# A nanobody against a RusA family endodeoxyribonuclease

A leucine projecting from a helix was the most distinctive residue of this site, surrounded in the starting model by side chains from both the binder's framework and its CDR loops. The target was a RusA family crossover junction endodeoxyribonuclease from Betaproteobacteria, and the binder was a 119-residue nanobody. All structures and outcomes here were computed, not measured.

Target sequence: MILLPYPVSANRYWRTFRNRTVRSAEATKYRKEAQLAFLLAGSKKIDGPVRVAIKFHPRANKDGGASKSRLDIDNVIKVTLDALNGLAYDDDKQVVAVSAELSTPIPCGGLTVTMEAA

Starting design: EVQLVESGGGLVQPGGSLRLSCAASGRTSSIYSMGWFRQAPGQEREFVALINLRRGETDYSDSAKGRFTISRDNAKNTVYLQMNSLKPEDTGVYFCAAQEWYYGIKIYWGQGTQVTVSS

Predicted starting complex, target first:
Amino acid sequence: MILLPYPVSANRYWRTFRNRTVRSAEATKYRKEAQLAFLLAGSKKIDGPVRVAIKFHPRANKDGGASKSRLDIDNVIKVTLDALNGLAYDDDKQVVAVSAELSTPIPCGGLTVTMEAA
Amino acid sequence: EVQLVESGGGLVQPGGSLRLSCAASGRTSSIYSMGWFRQAPGQEREFVALINLRRGETDYSDSAKGRFTISRDNAKNTVYLQMNSLKPEDTGVYFCAAQEWYYGIKIYWGQGTQVTVSS
């Protein structure tokens, strides 16, 4: 189980350079944090097909309920899979199944990610 | 905020032993995992060992397996790294890291403690 910070929105994660999509400085920083989290989770790279499960923790309101101001789940999937590319697997094409669901809010939000060989 | 303070580093001959300590203070109730990383001169910081504070599970790098043991004292918010059969390639600055899960899933670092293994 890998614990990641609240994801960078796709609008800020990628930018266009010479008609190519590249990672932003914010994305590069997020990926460095993901590397450390991957190691601290005791996770190992998977060489074959991978199933990925994502729990998206919204930011908590003062009353502990989930903030309505949150990223769309498809945005979260896209950023999360990219952040783990080159860590949990060498190529996104190894991901043969992905699920994502809202989970319990936490003050600053975040992600819980689990992976298994398919 | 979480603060981490390492201690126990030093100079030791090959085959010797050291025990590193990492004392956590501040908002320690949300710490999920603690671990040790090391950095040799001219190299990147590398993973050594971890302990999951919720489940008690441990894991080690290939170079640490069989020689190093990570343990904890929850009453003191302290983790230890017992390093046996030390080799010159274990030389480096050893950093404690802690990941919290509640306030934003942040990683905190200690200042590091020097371990030198030389004949």

Numbering runs sequentially along each chain, with no antibody scheme. Besides that leucine, Leu40, the site took in the target's N-terminal strand around Leu3 and its loop around Pro107. Each step made one or more replacements in the incumbent, the best design up to that point.

## CDR1 and the target helix

Step 1, S33L, replaced a CDR1 serine that hydrogen-bonded to the backbone of target Leu40. The variant showed greatly reduced predicted binding. No reliable pose emerged, so the cause could only be inferred: leucine may have been too bulky this close to the helix.

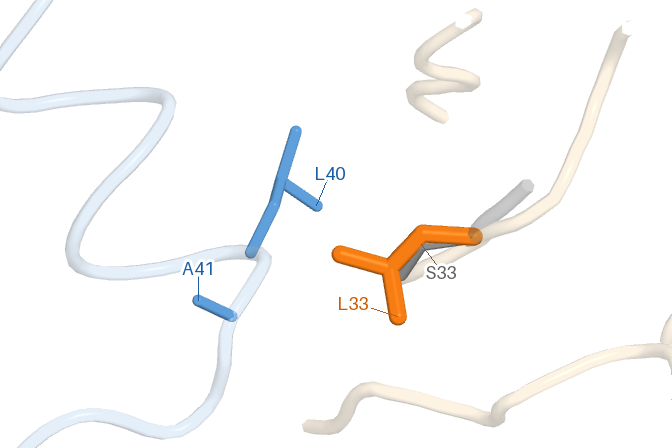
S33L laid onto the earlier design's pose, with the old side chain in gray, the new one in orange, and target Leu40 and Ala41 in blue. Throughout, dashed lines are the polar contacts of just the one model drawn; some don't hold up in repeat predictions, and the text doesn't count them.

Step 2, S33D, put an acid in place of the same hydrogen-bonding serine. Against the incumbent, it likely lost on binding by a wide margin, and its placement was uncertain. Aspartate is larger than serine, and burying its charge beside the target's backbone would probably be costly.

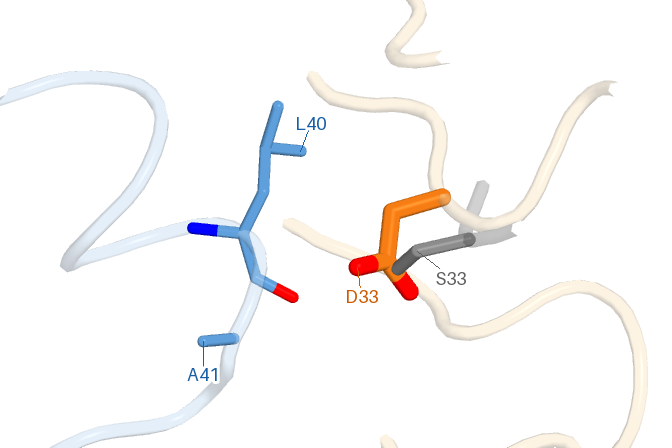
S33D beside target Leu40 and Ala41.

## The N-terminal strand and the Pro107 loop

Step 3, I105K, changed a CDR3 isoleucine nestled among target Leu3, Leu4, Ile106 and Gly110. The prediction classed it as strongly affinity-reducing. The complex could not be modelled with confidence, plausibly because this nonpolar patch offered nothing to balance a buried positive charge.

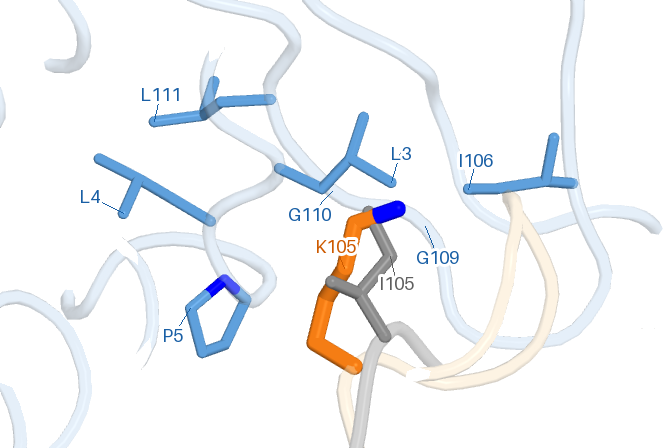
I105K among target Leu3, Leu4, Pro5, Ile106 and Gly110.

Step 4, Y32L, removed a CDR1 ring that lay against target Met1 and Leu3. The binder's predicted hold on the target was far weaker. There was no dependable pose to inspect, but a branched leucine may have been a poor substitute for the flat face of tyrosine.

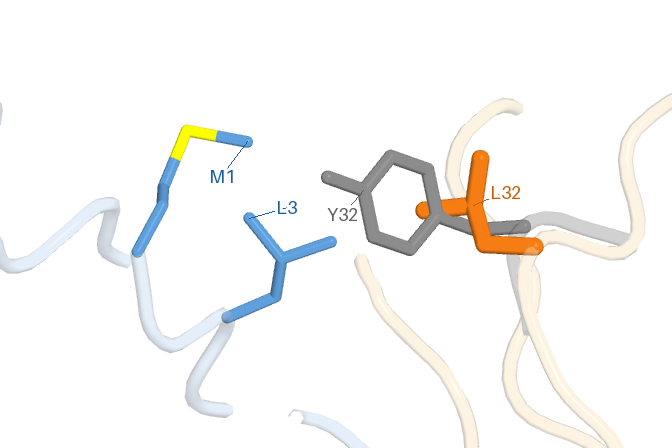
Y32L with target Met1 and Leu3.

Step 5, Y102H, altered a CDR3 tyrosine resting on target Ile106 and Pro107. Set against the incumbent, the variant was inferior in computed binding. Histidine only grazed those residues, suggesting that the smaller, more polar ring gave up packing with nothing in return.

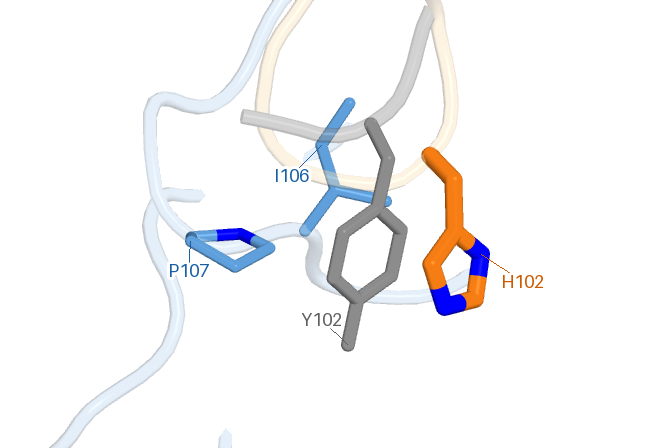
Y102H next to target Ile106 and Pro107.

## The helix and its flanks

Step 6, G35S, added a side chain to a CDR1 glycine that lightly touched target Leu40. By the model's reckoning, this was a much weaker binder than the incumbent. It had no trustworthy pose; perhaps even serine took up space that the target's leucine needed.

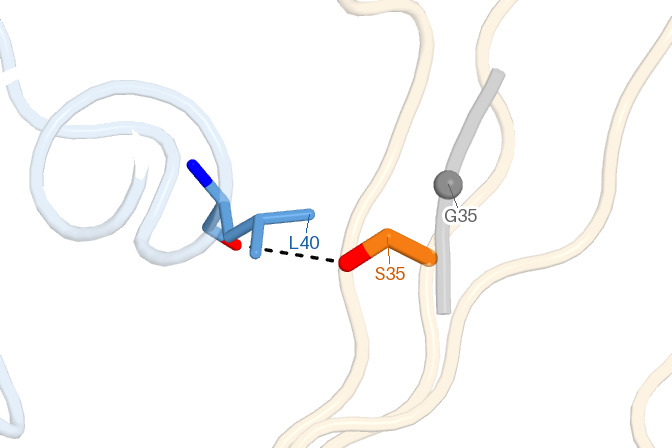
G35S near target Leu40.

Step 7, D59S, replaced the CDR2 aspartate that formed a salt bridge with target Lys44. The variant showed reduced binding in the model. Serine merely brushed target Gly42, and binder Ala97 came away from target Leu40. Losing the charge pair was the simplest explanation.

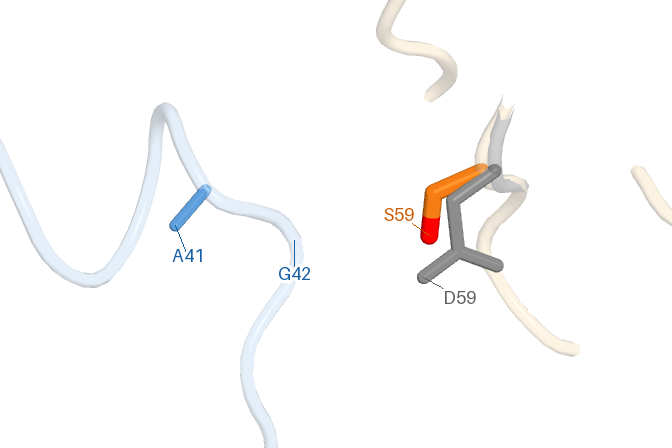
D59S, with the old binder laid onto the new pose, near target Ala41 and Gly42.

Step 8, Y32F, took the hydroxyl off the binder tyrosine that covered target Met1 and Leu3. Against the incumbent, it was predicted to lose on binding. The ring kept Leu3 but not Met1, while binder Phe37 lost target Leu39 and binder Ala97 lost target Leu40. Taken with the larger setback of Y32L, this suggested that both ring and hydroxyl helped seat CDR1.

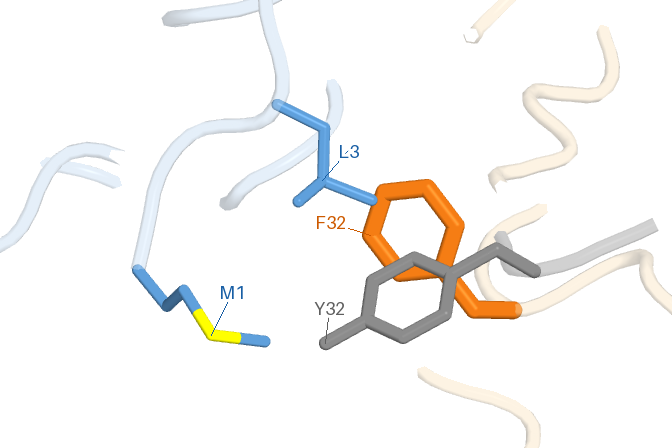
Y32F with target Met1 and Leu3.

Step 9, S33V, exchanged the serine bonded to the backbone of target Leu40 for a small branched residue. The replacement was computed to be affinity-reducing. Valine packed against Leu40 and binder Trp101 reached target Leu3, but binder Tyr32 left target Met1, and binder Tyr102 and Tyr103 left target Pro107. Even modest bulk here appeared to shift the binder on the target.

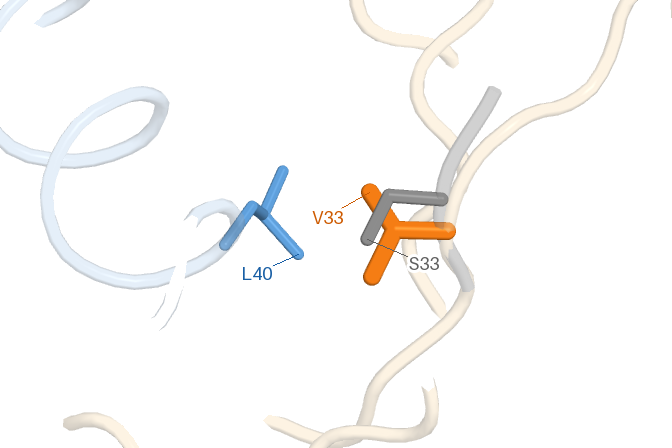
S33V beside target Leu40.

## CDR3 along the Pro107 loop

Step 10 was Y102R+Y103R+I105L. Both binder tyrosines had leaned on target Pro107, Tyr102 also on target Ile106, and binder Ile105 had met target Leu3, Leu4, Ile106 and Gly110. The variant's modelled hold was far weaker, leaving the starting design as the incumbent. No convincing pose was found. The added charges or the reshaped aliphatic side chain could have been responsible, and their effects could not be separated.

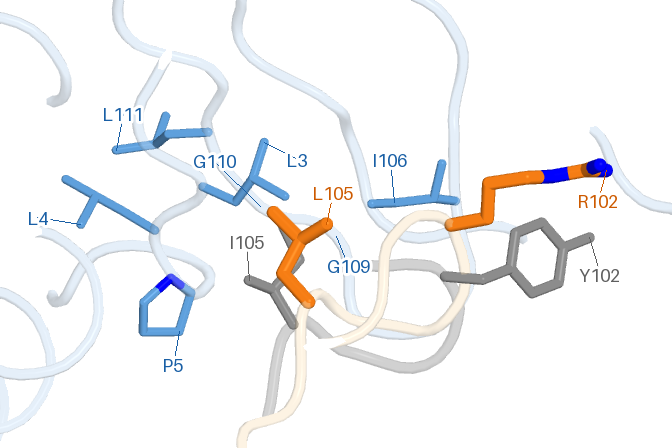
The Y102R and I105L replacements, with target residues including Leu3, Leu4, Ile106 and Gly110.

Step 11 was L53F+Y102G+K106R. Binder Tyr102 had rested on target Ile106 and Pro107, whereas binder Leu53 and Lys106 made no consistent contact. Set against the incumbent, the variant was superior in predicted binding, and all three replacements were carried forward.

Gly102 only skimmed the target loop, and Phe53 and Arg106 still had no steady partner. Elsewhere, binder Trp101 gained packing on target Leu3 and Thr112, and binder Ile105 on target Pro5, while target Leu40 lost its hydrogen bond with binder Ser33 and its contact with binder Ala97. Glycine may have let CDR3 settle differently, though no single replacement could be credited.

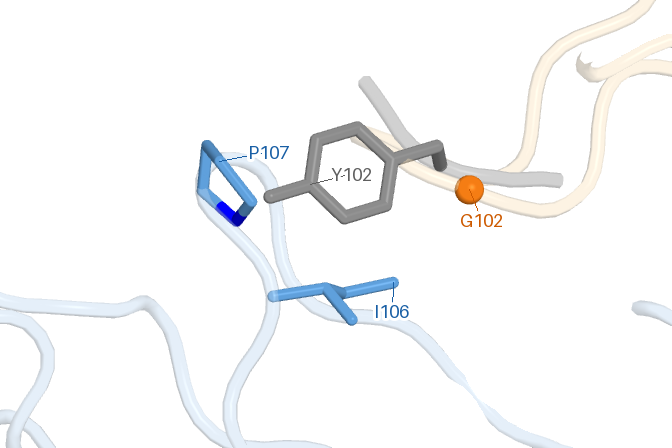
Y102G next to target Ile106 and Pro107.

Step 12, G104A, added a methyl group to a CDR3 glycine in glancing contact with target Ile106, Cys108 and Gly109. By the model's reckoning, the variant was a stronger binder, and it became the incumbent. Alanine packed against Cys108, probably filling a small gap, and may also have stiffened the binder's loop.

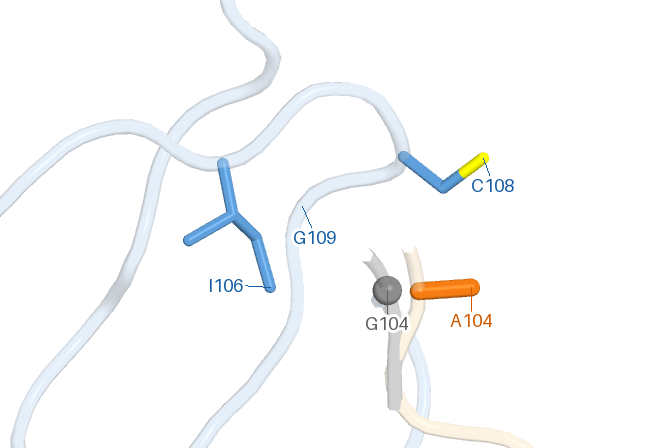
G104A with target Ile106, Cys108 and Gly109.

Step 13, G102T, replaced the binder glycine that skimmed target Ile106 and Pro107. The variant showed sharply reduced computed binding and was dropped. Threonine touched those residues just as lightly. Binder Trp101 lost target Thr112, although binder Ser33 regained its bond to target Leu40. Since the starting loop had accommodated tyrosine here, the likely problem was that a beta-branched residue did not suit the newer CDR3 arrangement.

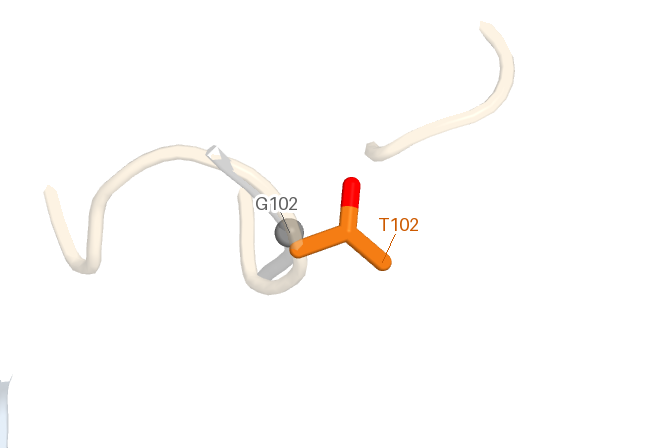
G102T, with no target residue close enough to be drawn.

## Around target Leu40 and Leu3

Step 14, G35N, put an amide at the CDR1 glycine that just reached target Leu40. Against the incumbent, it was expected to lose heavily on binding. Asparagine packed against Leu40 and binder Trp101 touched target His57, but binder Phe37, Phe47 and Leu50 lost target Leu36, Leu39 and Leu40, respectively. A side chain here seemed to prop the helix away from the binder, which would also account for G35S.

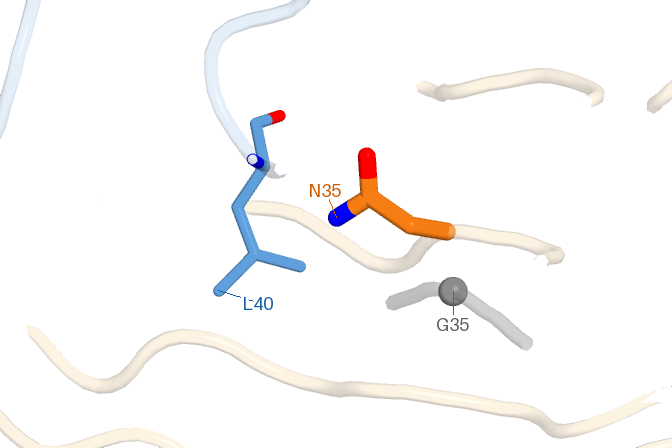
G35N near target Leu40.

Step 15, W101F, shrank the CDR3 aromatic that lay on target Leu3 and Thr112. The prediction classed it as affinity-enhancing, and it joined the incumbent. Phenylalanine kept both partners and added target His57, so the smaller ring probably fitted more closely against these strands.

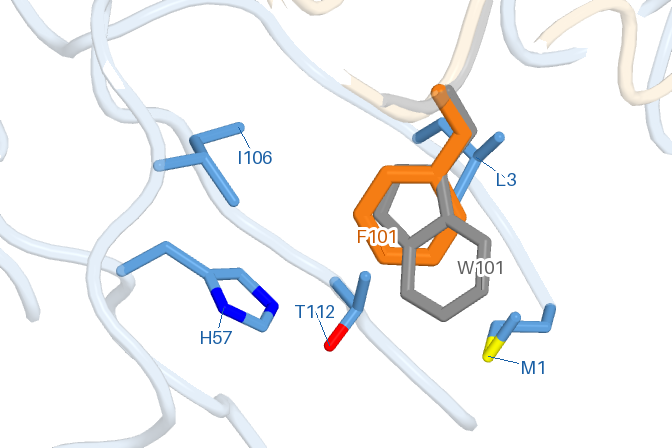
W101F among target Met1, Leu3, His57, Ile106 and Thr112.

Step 16 repeated S33L in the current incumbent, where binder Ser33 only brushed target Leu40. The binder's predicted hold was far weaker, and serine stayed. Leucine contacted target Leu40 and Ala41, binder Gln99 gained Leu40, and binder Leu50 moved from Leu40 to Ala41. However, binder Phe37 and Phe47 lost target Leu36 and Leu39, respectively. With no hydrogen bond at stake this time, the result pointed to bulk disturbing the fit of the helix.

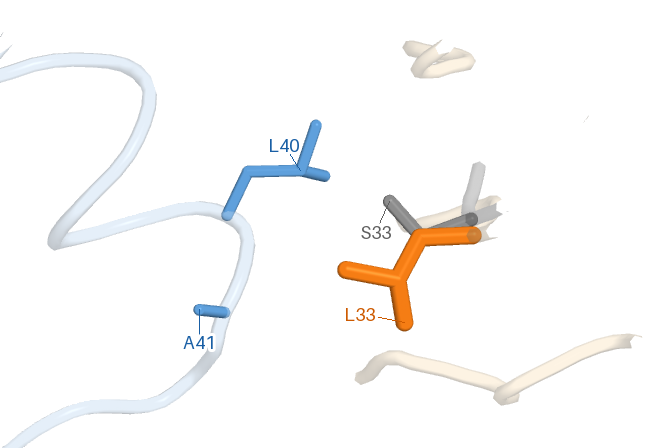
S33L beside target Leu40 and Ala41.

## The whole interface

The best design was the one from step 15, carrying L53F+W101F+Y102G+G104A+K106R. Its predicted binding was far better than that of the start, and its interface was modelled with confidence.

Final design: EVQLVESGGGLVQPGGSLRLSCAASGRTSSIYSMGWFRQAPGQEREFVALINFRRGETDYSDSAKGRFTISRDNAKNTVYLQMNSLKPEDTGVYFCAAQEFGYAIRIYWGQGTQVTVSS

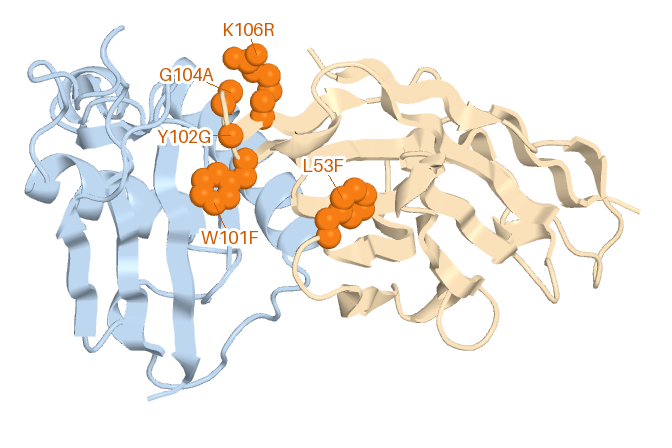
The whole final complex, with the target in pale blue, the binder in pale orange, and side chains that differ from the start as orange spheres.

The predictions favored a hydrophobic cradle for target Leu36, Leu39 and Leu40, supplied by binder Phe37, Phe47, Leu50, Ile107 and Trp109, although none of these was varied. Beside it, they favored the small Ser33 and Gly35 on the binder, and an acid at position 59 to pair with target Lys44.

Around target Leu3, the preferred binder residues were tyrosine at 32, phenylalanine over tryptophan at 101, and a nonpolar isoleucine at 105, with the untested Gln99 hydrogen-bonding to the target backbone. Along the target's Pro107 loop, the models favored alanine at binder position 104 and, in the later CDR3, glycine at 102. Binder Tyr103 lay on target Pro107 and Cys108 and formed a backbone-to-backbone hydrogen bond with the latter.

The predictions argued against larger side chains at binder positions 33 and 35, a charge at 105, threonine at 102, and trimming Tyr32 or Asp59. At target Leu40 in particular, they favored leaving room, since larger CDR1 residues that touched it did so at the expense of packing elsewhere.